# Interface substitutions in a minibinder against a winged helix-turn-helix regulator

A site that mixes nonpolar and polar side chains asks a binder to cover the first kind without stranding the second away from water or hydrogen-bond partners. The site considered here, on a winged helix-turn-helix transcriptional regulator from Chloroflexota, is mostly helical and presents leucine, isoleucine and tyrosine beside hydroxyl, amide and acidic groups.

Target sequence, which may be one domain of the protein: MTETVEQTSQVPDGYDDNIGRLLQLALRDFQTRCAEKLHARGYTQLSATHLTILSYIDPAGTRIVTLADRAGMTKQSMGDLIRELEVQGYVERSPDPHDKRAVMIKMVESNTTFLADAYNIIAEIQSEYAAALKSSGVEQLRSLLKALLNRNVSDK

Starting minibinder, 85 residues: GGVRFSDREVARIARRHARKFLDFLGDDQSDHFLALLTTGSVKRELEDLGEDIDEEMEKIIRRIARRAVREAKREFRREQRRARR

Co-folded model of the target and the binder:
């Protein structure tokens, strides 16, 4: 890399804009902001990964294997994270009525302060992004991401 | 010691938070979930202002939050209809 090239290490003009690289860097930025805001609120034992896992839990409960699939993680790794959240009082287990060996994971709804804090953190980050992108840019980004993810409609 | 808030003041706070979450999450989000988030934000704001939240106050906040969510959704939908004209 030459120093005459527009400080490519910081603000690369014509630098590789691979969508995969951009998505990874954007996710890292979001996760860093989440961790900082969680810690500022005293949630020093929670991570952005924990918040992400909580966001995948359906109101009626979600099985661990489904959470693992949504998160792109192994069932074992998801089980470990769920155990951490359970010990700290953020989730609870219940039996799956359709498969006695399966466990449904539900959020502990009585901890409304944590639920509100978690969603306020995400809203704050989106507001920070709006300072760079404007509110219309954040909305456009949301719409494009949804369209991309809906390509495999359906899913079930 | 803290400052005691009337139901009217709590309702004003709740309406602000309910609308914030509605704008953030969309009107297809369940009333129940929006009310949980609204309740938590009201509790946090009142605690930051010195209010002690006992069991009776929490029941009041939850009731007011559910109402605030319904009102916010009605207002949001009226605005969407007006914007399409």

The starting design meets the target through helix 1 (K20, F21, F24, L25) and helix 2 (H32, F33, L36, L37, T39, S41, K43, R44). All structures and binding outcomes described here come from computation, not from measurement. Substitutions are always in the binder, and each round is compared with the current lead, the best design up to that point.

Round 1. F21I/L37V/G40Q alters both contact helices. Binder F21 rests against target Y119 and N120, L37 against target L115 and Y119, and G40 grazes target T112, T113 and A116. The variant is expected to be a far weaker binder, and the starting design is kept. No reliable bound structure emerges. The smaller, β-branched side chains may leave gaps around target Y119, while glutamine may crowd the space beside position 40.

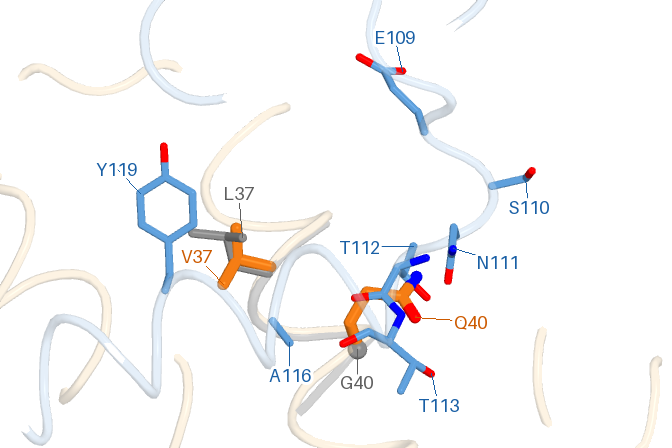
G40Q and L37V, overlaid on the earlier design's pose near target T112, T113, A116 and Y119, with old side chains gray, new ones orange and target residues blue. Dashes in these pictures mark polar contacts in a single prediction; only those that persist from model to model count as bonds in the text.

Round 2. F33V/L37W/R44A is confined to helix 2, where F33 touches target Y119, L37 touches target L115 and Y119, and R44 forms a salt bridge with target D117. By the model, this design is much less likely to bind, and it is set aside. Its placement on the target is uncertain. Moving aromatic bulk from position 33 to 37 plausibly spoils the fit, and alanine cannot pair with an aspartate.

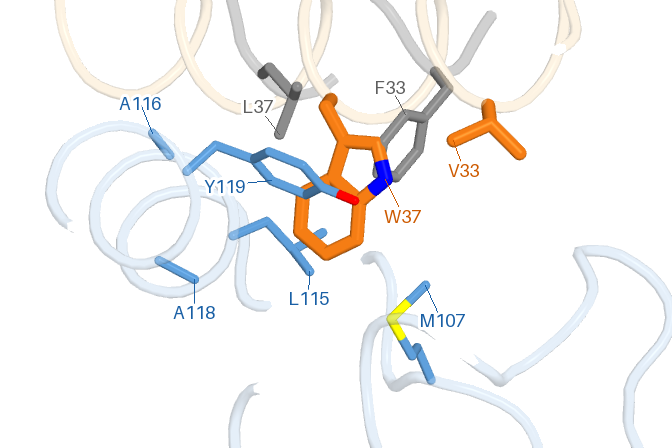
L37W and F33V beside target L115, A116 and Y119.

Round 3. K20H/A35S replaces a lysine that hydrogen-bonds to target N120 and an alanine with no persistent target contact. The result is expected to be a stronger binder and becomes the current lead. H20 keeps the hydrogen bond, and S35 stays out of steady contact. Histidine has fewer rotatable bonds than lysine and may make the same bond at a lower entropic cost, although the gain cannot be assigned to either substitution alone. In this lead, binder F21 lies against target A116 and N120.

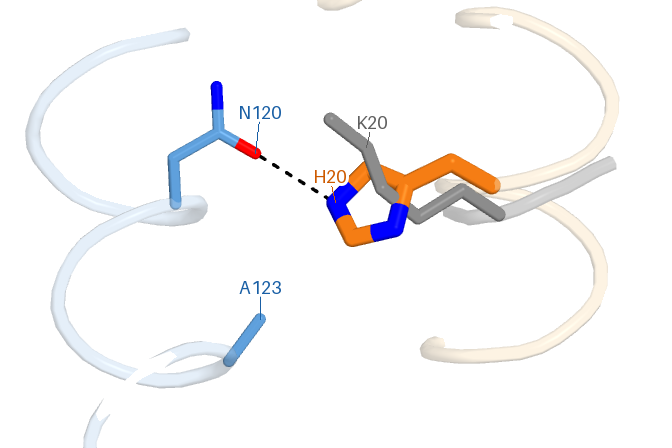
K20H with target N120 and A123.

Round 4. L25F/F33W/K43R enlarges two side chains that touch target Y119 and exchanges a lysine that hydrogen-bonds to target T112. A much weaker binder is expected, so the lead is unchanged. F25 reaches target Y119 and I122, but W33 leaves Y119 for target P59 and L115, and R43 only brushes target T113. Binder F21 also loses its contact with target A116. This suggests that the larger side chains shift the interface instead of filling spare room.

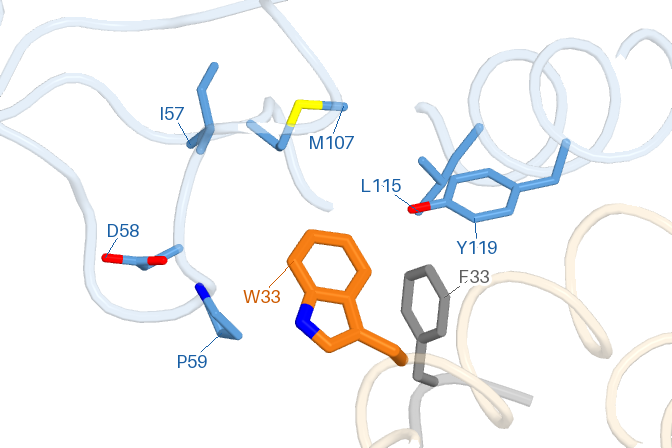
F33W among target P59, M107, L115 and Y119.

Round 5. F21Y/F24H/L37R adds polar groups at three nonpolar positions. In the lead, F21 covers target A116 and N120, F24 spans target Y119, I122, A123 and Q126, and L37 meets target L115 and Y119. The model makes binding far less likely, and the variant is dropped. With no dependable complex to inspect, a reasonable inference is that the polar groups, especially the charged arginine, are costly to bury here.

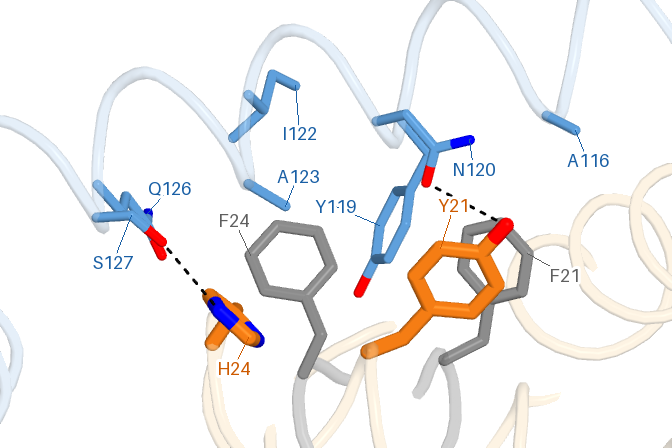
F24H and F21Y with target A116, Y119, N120, I122, A123 and Q126.

Round 6. L25M/L37M/R44Q puts methionine in place of two leucines that touch target Y119, with L37 also touching target L115, and glutamine in place of the arginine paired with target D117. This design is expected to be a far weaker binder and is not retained. Its contacts cannot be assigned with confidence. Methionine preserves hydrophobicity but is more flexible than leucine, so looser packing may compound the loss of the charge pair.

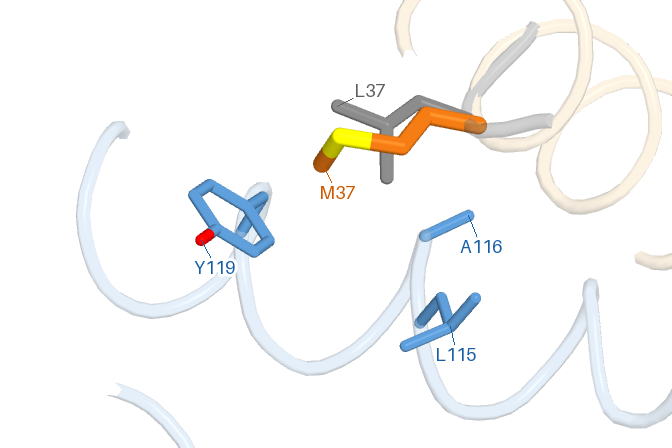
L37M superimposed on the earlier design's pose, with target L115, A116 and Y119.

Round 7. F24K/L37V/G40A changes the ring lying across target Y119, I122, A123 and Q126, the leucine against target L115 and Y119, and the glycine skimming target T112, T113 and A116. Binding is much less likely by the model, and the current lead stands. No well-defined pose is found. Lysine and valine probably cover the nonpolar surface poorly, and even a methyl group may be unwelcome at position 40.

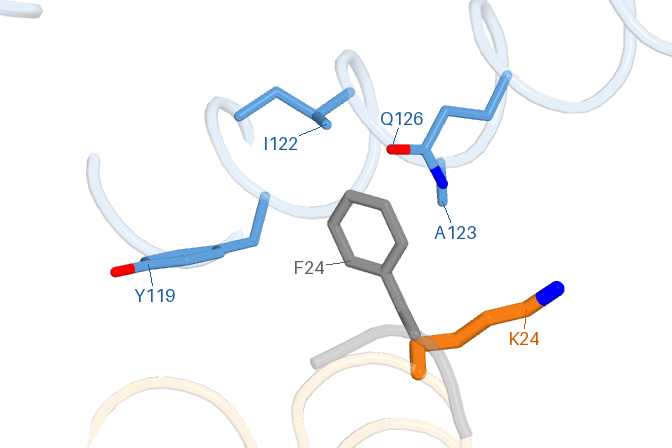
F24K with target Y119, I122, A123 and Q126.

Round 8. H20Q/F21T/F24I reworks helix 1, where H20 hydrogen-bonds to target N120 and the two phenylalanines lie along the target helix from A116 to Q126. The variant is expected to be a much weaker binder and is discarded. The model cannot place it reliably. Glutamine could in principle keep the hydrogen bond, but threonine and isoleucine lack the broad faces of the rings, which may account for the decline.

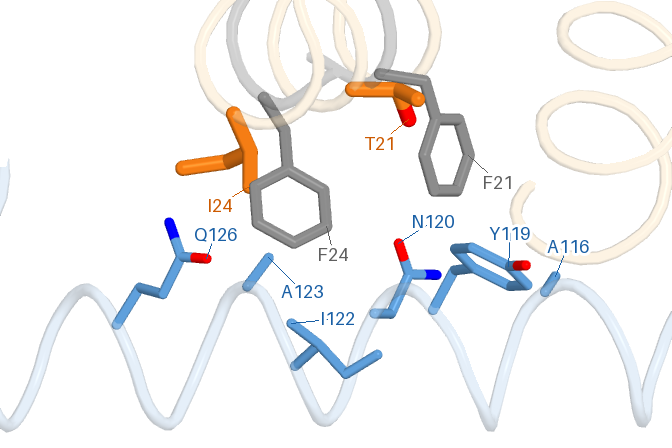
F24I and F21T alongside target A116, Y119, N120, I122, A123 and Q126.

Round 9. L25Y/S41I replaces a leucine touching target Y119 and a serine hydrogen-bonded to target N120. By the model, the pair leaves the design far less likely to bind, and neither is carried forward. The bound arrangement is unresolved. Isoleucine has no hydroxyl to offer the asparagine and may be too bulky, while tyrosine may not fit the space that leucine occupies.

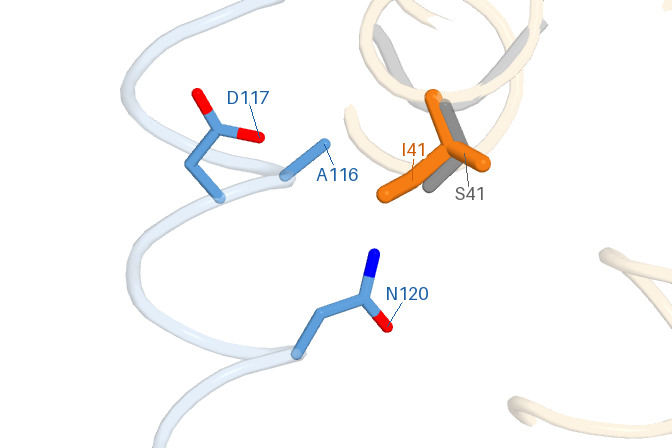
S41I overlaid on the earlier design's pose, near target A116, D117 and N120.

Round 10. L25I/R44A swaps the leucine on target Y119 for its isomer and truncates the arginine bridged to target D117. A weaker binder is expected, and the current lead is kept. I25 still touches target Y119, whereas A44 makes no lasting contact. The missing salt bridge is the most visible explanation, though altered branching at position 25 may contribute.

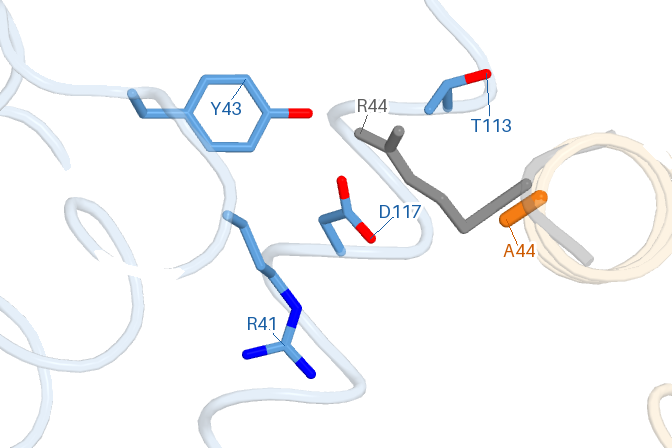
R44A with target Y43, T113 and D117.

Round 11. H20R/F24E/R62A changes the histidine bonded to target N120, the phenylalanine over target Y119, I122, A123 and Q126, and a helix 3 arginine in glancing contact with target T112. The design is much less likely to bind according to the model, and it goes no further. No trustworthy complex is obtained. A carboxylate probably suits the largely nonpolar patch under position 24 poorly, although the other substitutions may add to the loss.

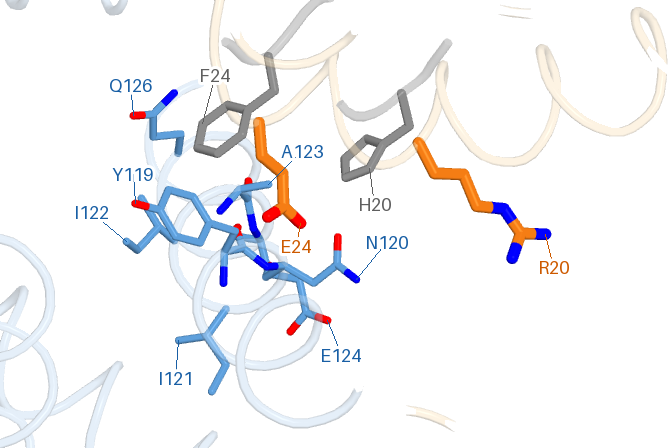
F24E and H20R placed on the earlier design's pose, with target Y119, N120, I122, A123 and Q126.

Round 12. T39K/G40Q lengthens two neighbors in helix 2: T39 sits against target T112, and G40 lightly contacts target T112, T113 and A116. The outcome is a design expected to be a far weaker binder, leaving the lead in place. Its position on the target is indeterminate. The helices seem to approach closely here, and longer side chains could hold them apart.

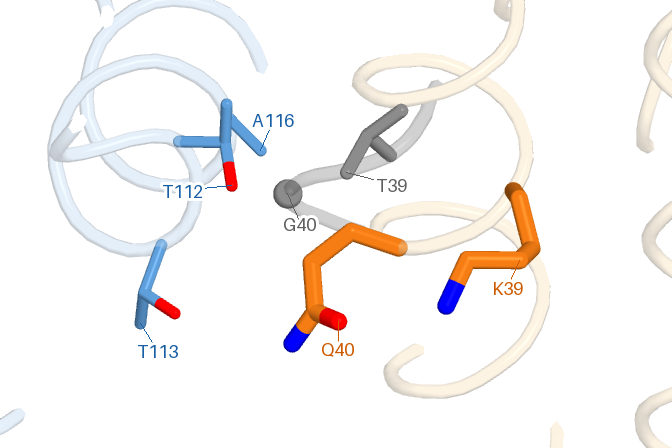
G40Q and T39K with target T112, T113 and A116.

Round 13. F24V/F33N/S41T replaces both phenylalanines that touch target Y119, of which F24 also reaches target I122, A123 and Q126, along with the serine bonded to target N120. The model rates the variant far less likely to bind, and it is not adopted. It has no convincing bound pose. Threonine retains a hydroxyl, so lost aromatic packing is the more plausible cause, but its extra methyl cannot be ruled out.

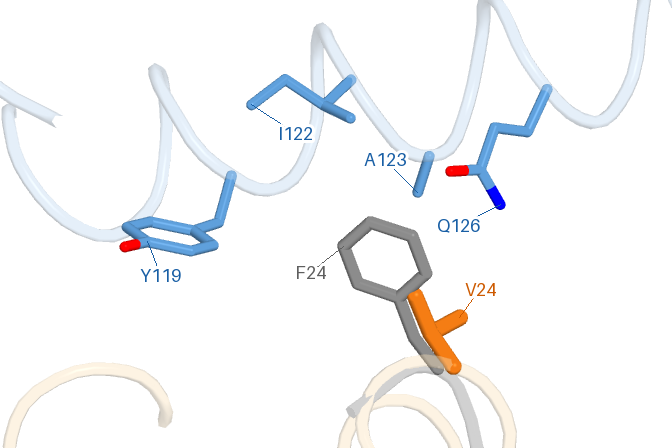
F24V superimposed on the earlier design's pose, beside target Y119, I122, A123 and Q126.

Round 14. F5I/E51V/M57K changes two loop residues and, at position 57, one in helix 3, none in steady contact with the target. This design is expected to be a stronger binder, and all three substitutions pass into the current lead. The new residues make no steady target contact either, so the contacts do not explain the gain. An indirect effect on the binder's own fold is possible.

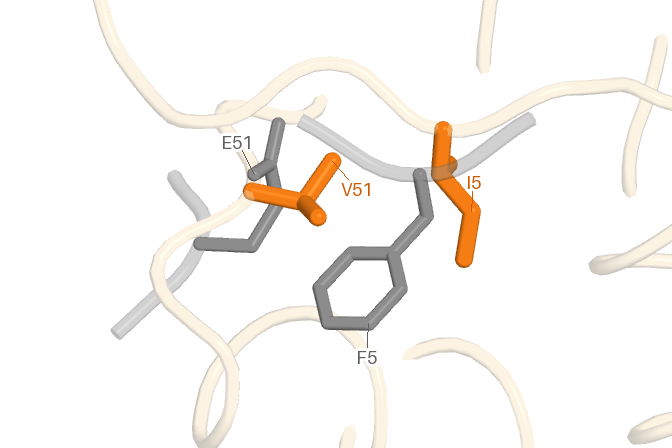
F5I and E51V, with no target residue near enough to be drawn.

Round 15. F21A/G40V/R44K alters the ring on target A116 and N120, the glycine close to target T112, T113 and A116, and the arginine paired with target D117. A far weaker binder is expected, and the variant is rejected. Its binding geometry is uncertain. Lysine keeps the positive charge with a shorter reach, while alanine probably leaves a cavity and valine may obstruct the approach of helix 2.

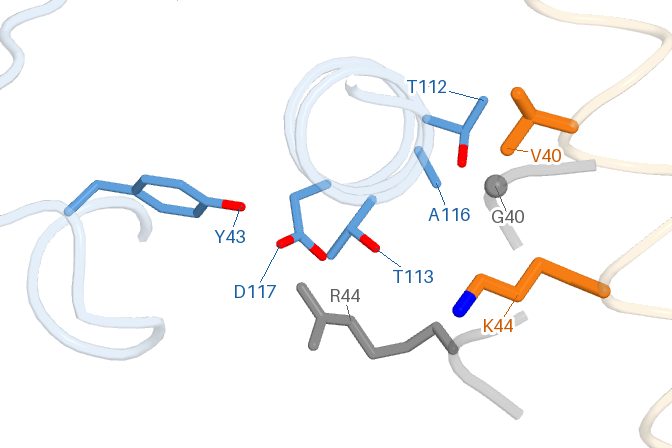
G40V and R44K near target T112, T113, A116 and D117.

Round 16. F33W/L37Q/R62E replaces the phenylalanine on target Y119, the leucine on target L115 and Y119, and the arginine that just reaches target S110 and T112. By the model, binding becomes much less likely, and the current lead is retained. W33 now contacts target L115 instead of Y119, Q37 keeps only target Y119, and E62 has no steady contact. Binder F24 also loses target Y119. As in round 4, tryptophan at position 33 accompanies a loss of contact in helix 1, suggesting that packing in the two helices is coupled.

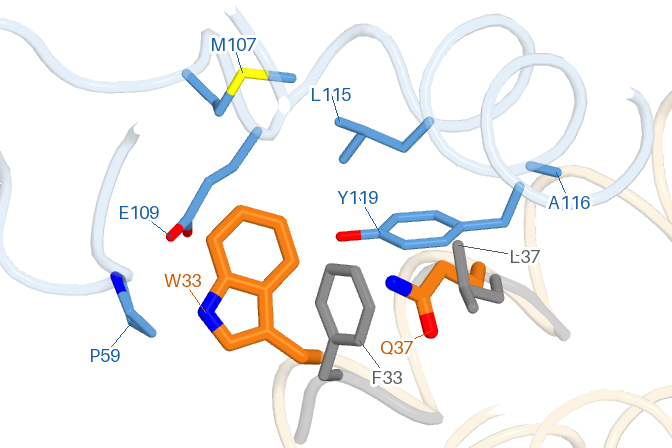
L37Q and F33W with target P59, L115, A116 and Y119.

The best design overall is the lead from round 14, carrying F5I/K20H/A35S/E51V/M57K. It is expected to be a far stronger binder than the starting design, and its interface is predicted with confidence.

Final sequence: GGVRISDREVARIARRHARHFLDFLGDDQSDHFLSLLTTGSVKRELEDLGVDIDEEKEKIIRRIARRAVREAKREFRREQRRARR

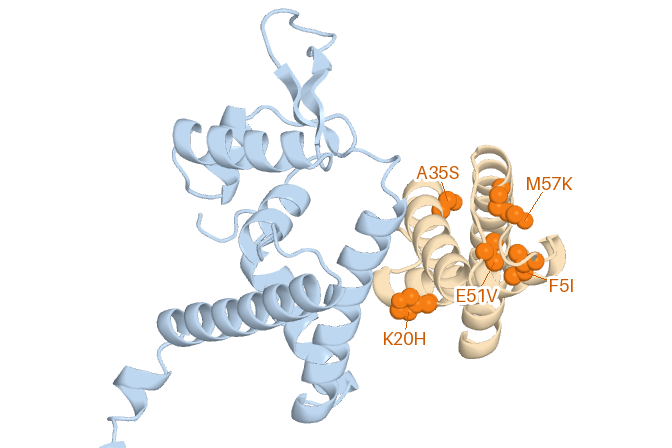
The whole final complex, with the target pale blue, the binder pale orange and side chains that differ from the start shown as orange spheres.

Against this target, the predictions favor a closely fitted nonpolar core. Binder F24, L25, F33 and L37 surround target Y119, with F24 extending to target I122, A123 and Q126. Binder F21 covers target A116 and N120, and L36 joins L37 on target L115. Phenylalanine is favored at positions 21, 24 and 33 and leucine at 25 and 37, although every alternative appears alongside other substitutions, so individual preferences remain inferences.

Around that core, the predictions favor matched polar partners: binder H20 and S41 for target N120, and binder R44 for target D117. Binder H32 hydrogen-bonds to target E109, though neither H32 nor L36 is varied. Compact residues, threonine at 39 and glycine at 40, appear to suit the close approach to target T112. Positions outside the interface leave room for predicted gains. The changes to avoid, by the model, are shrinking or enlarging the core side chains, making them polar or charged, adding bulk at positions 39 to 41, and giving up the arginine that pairs with target D117.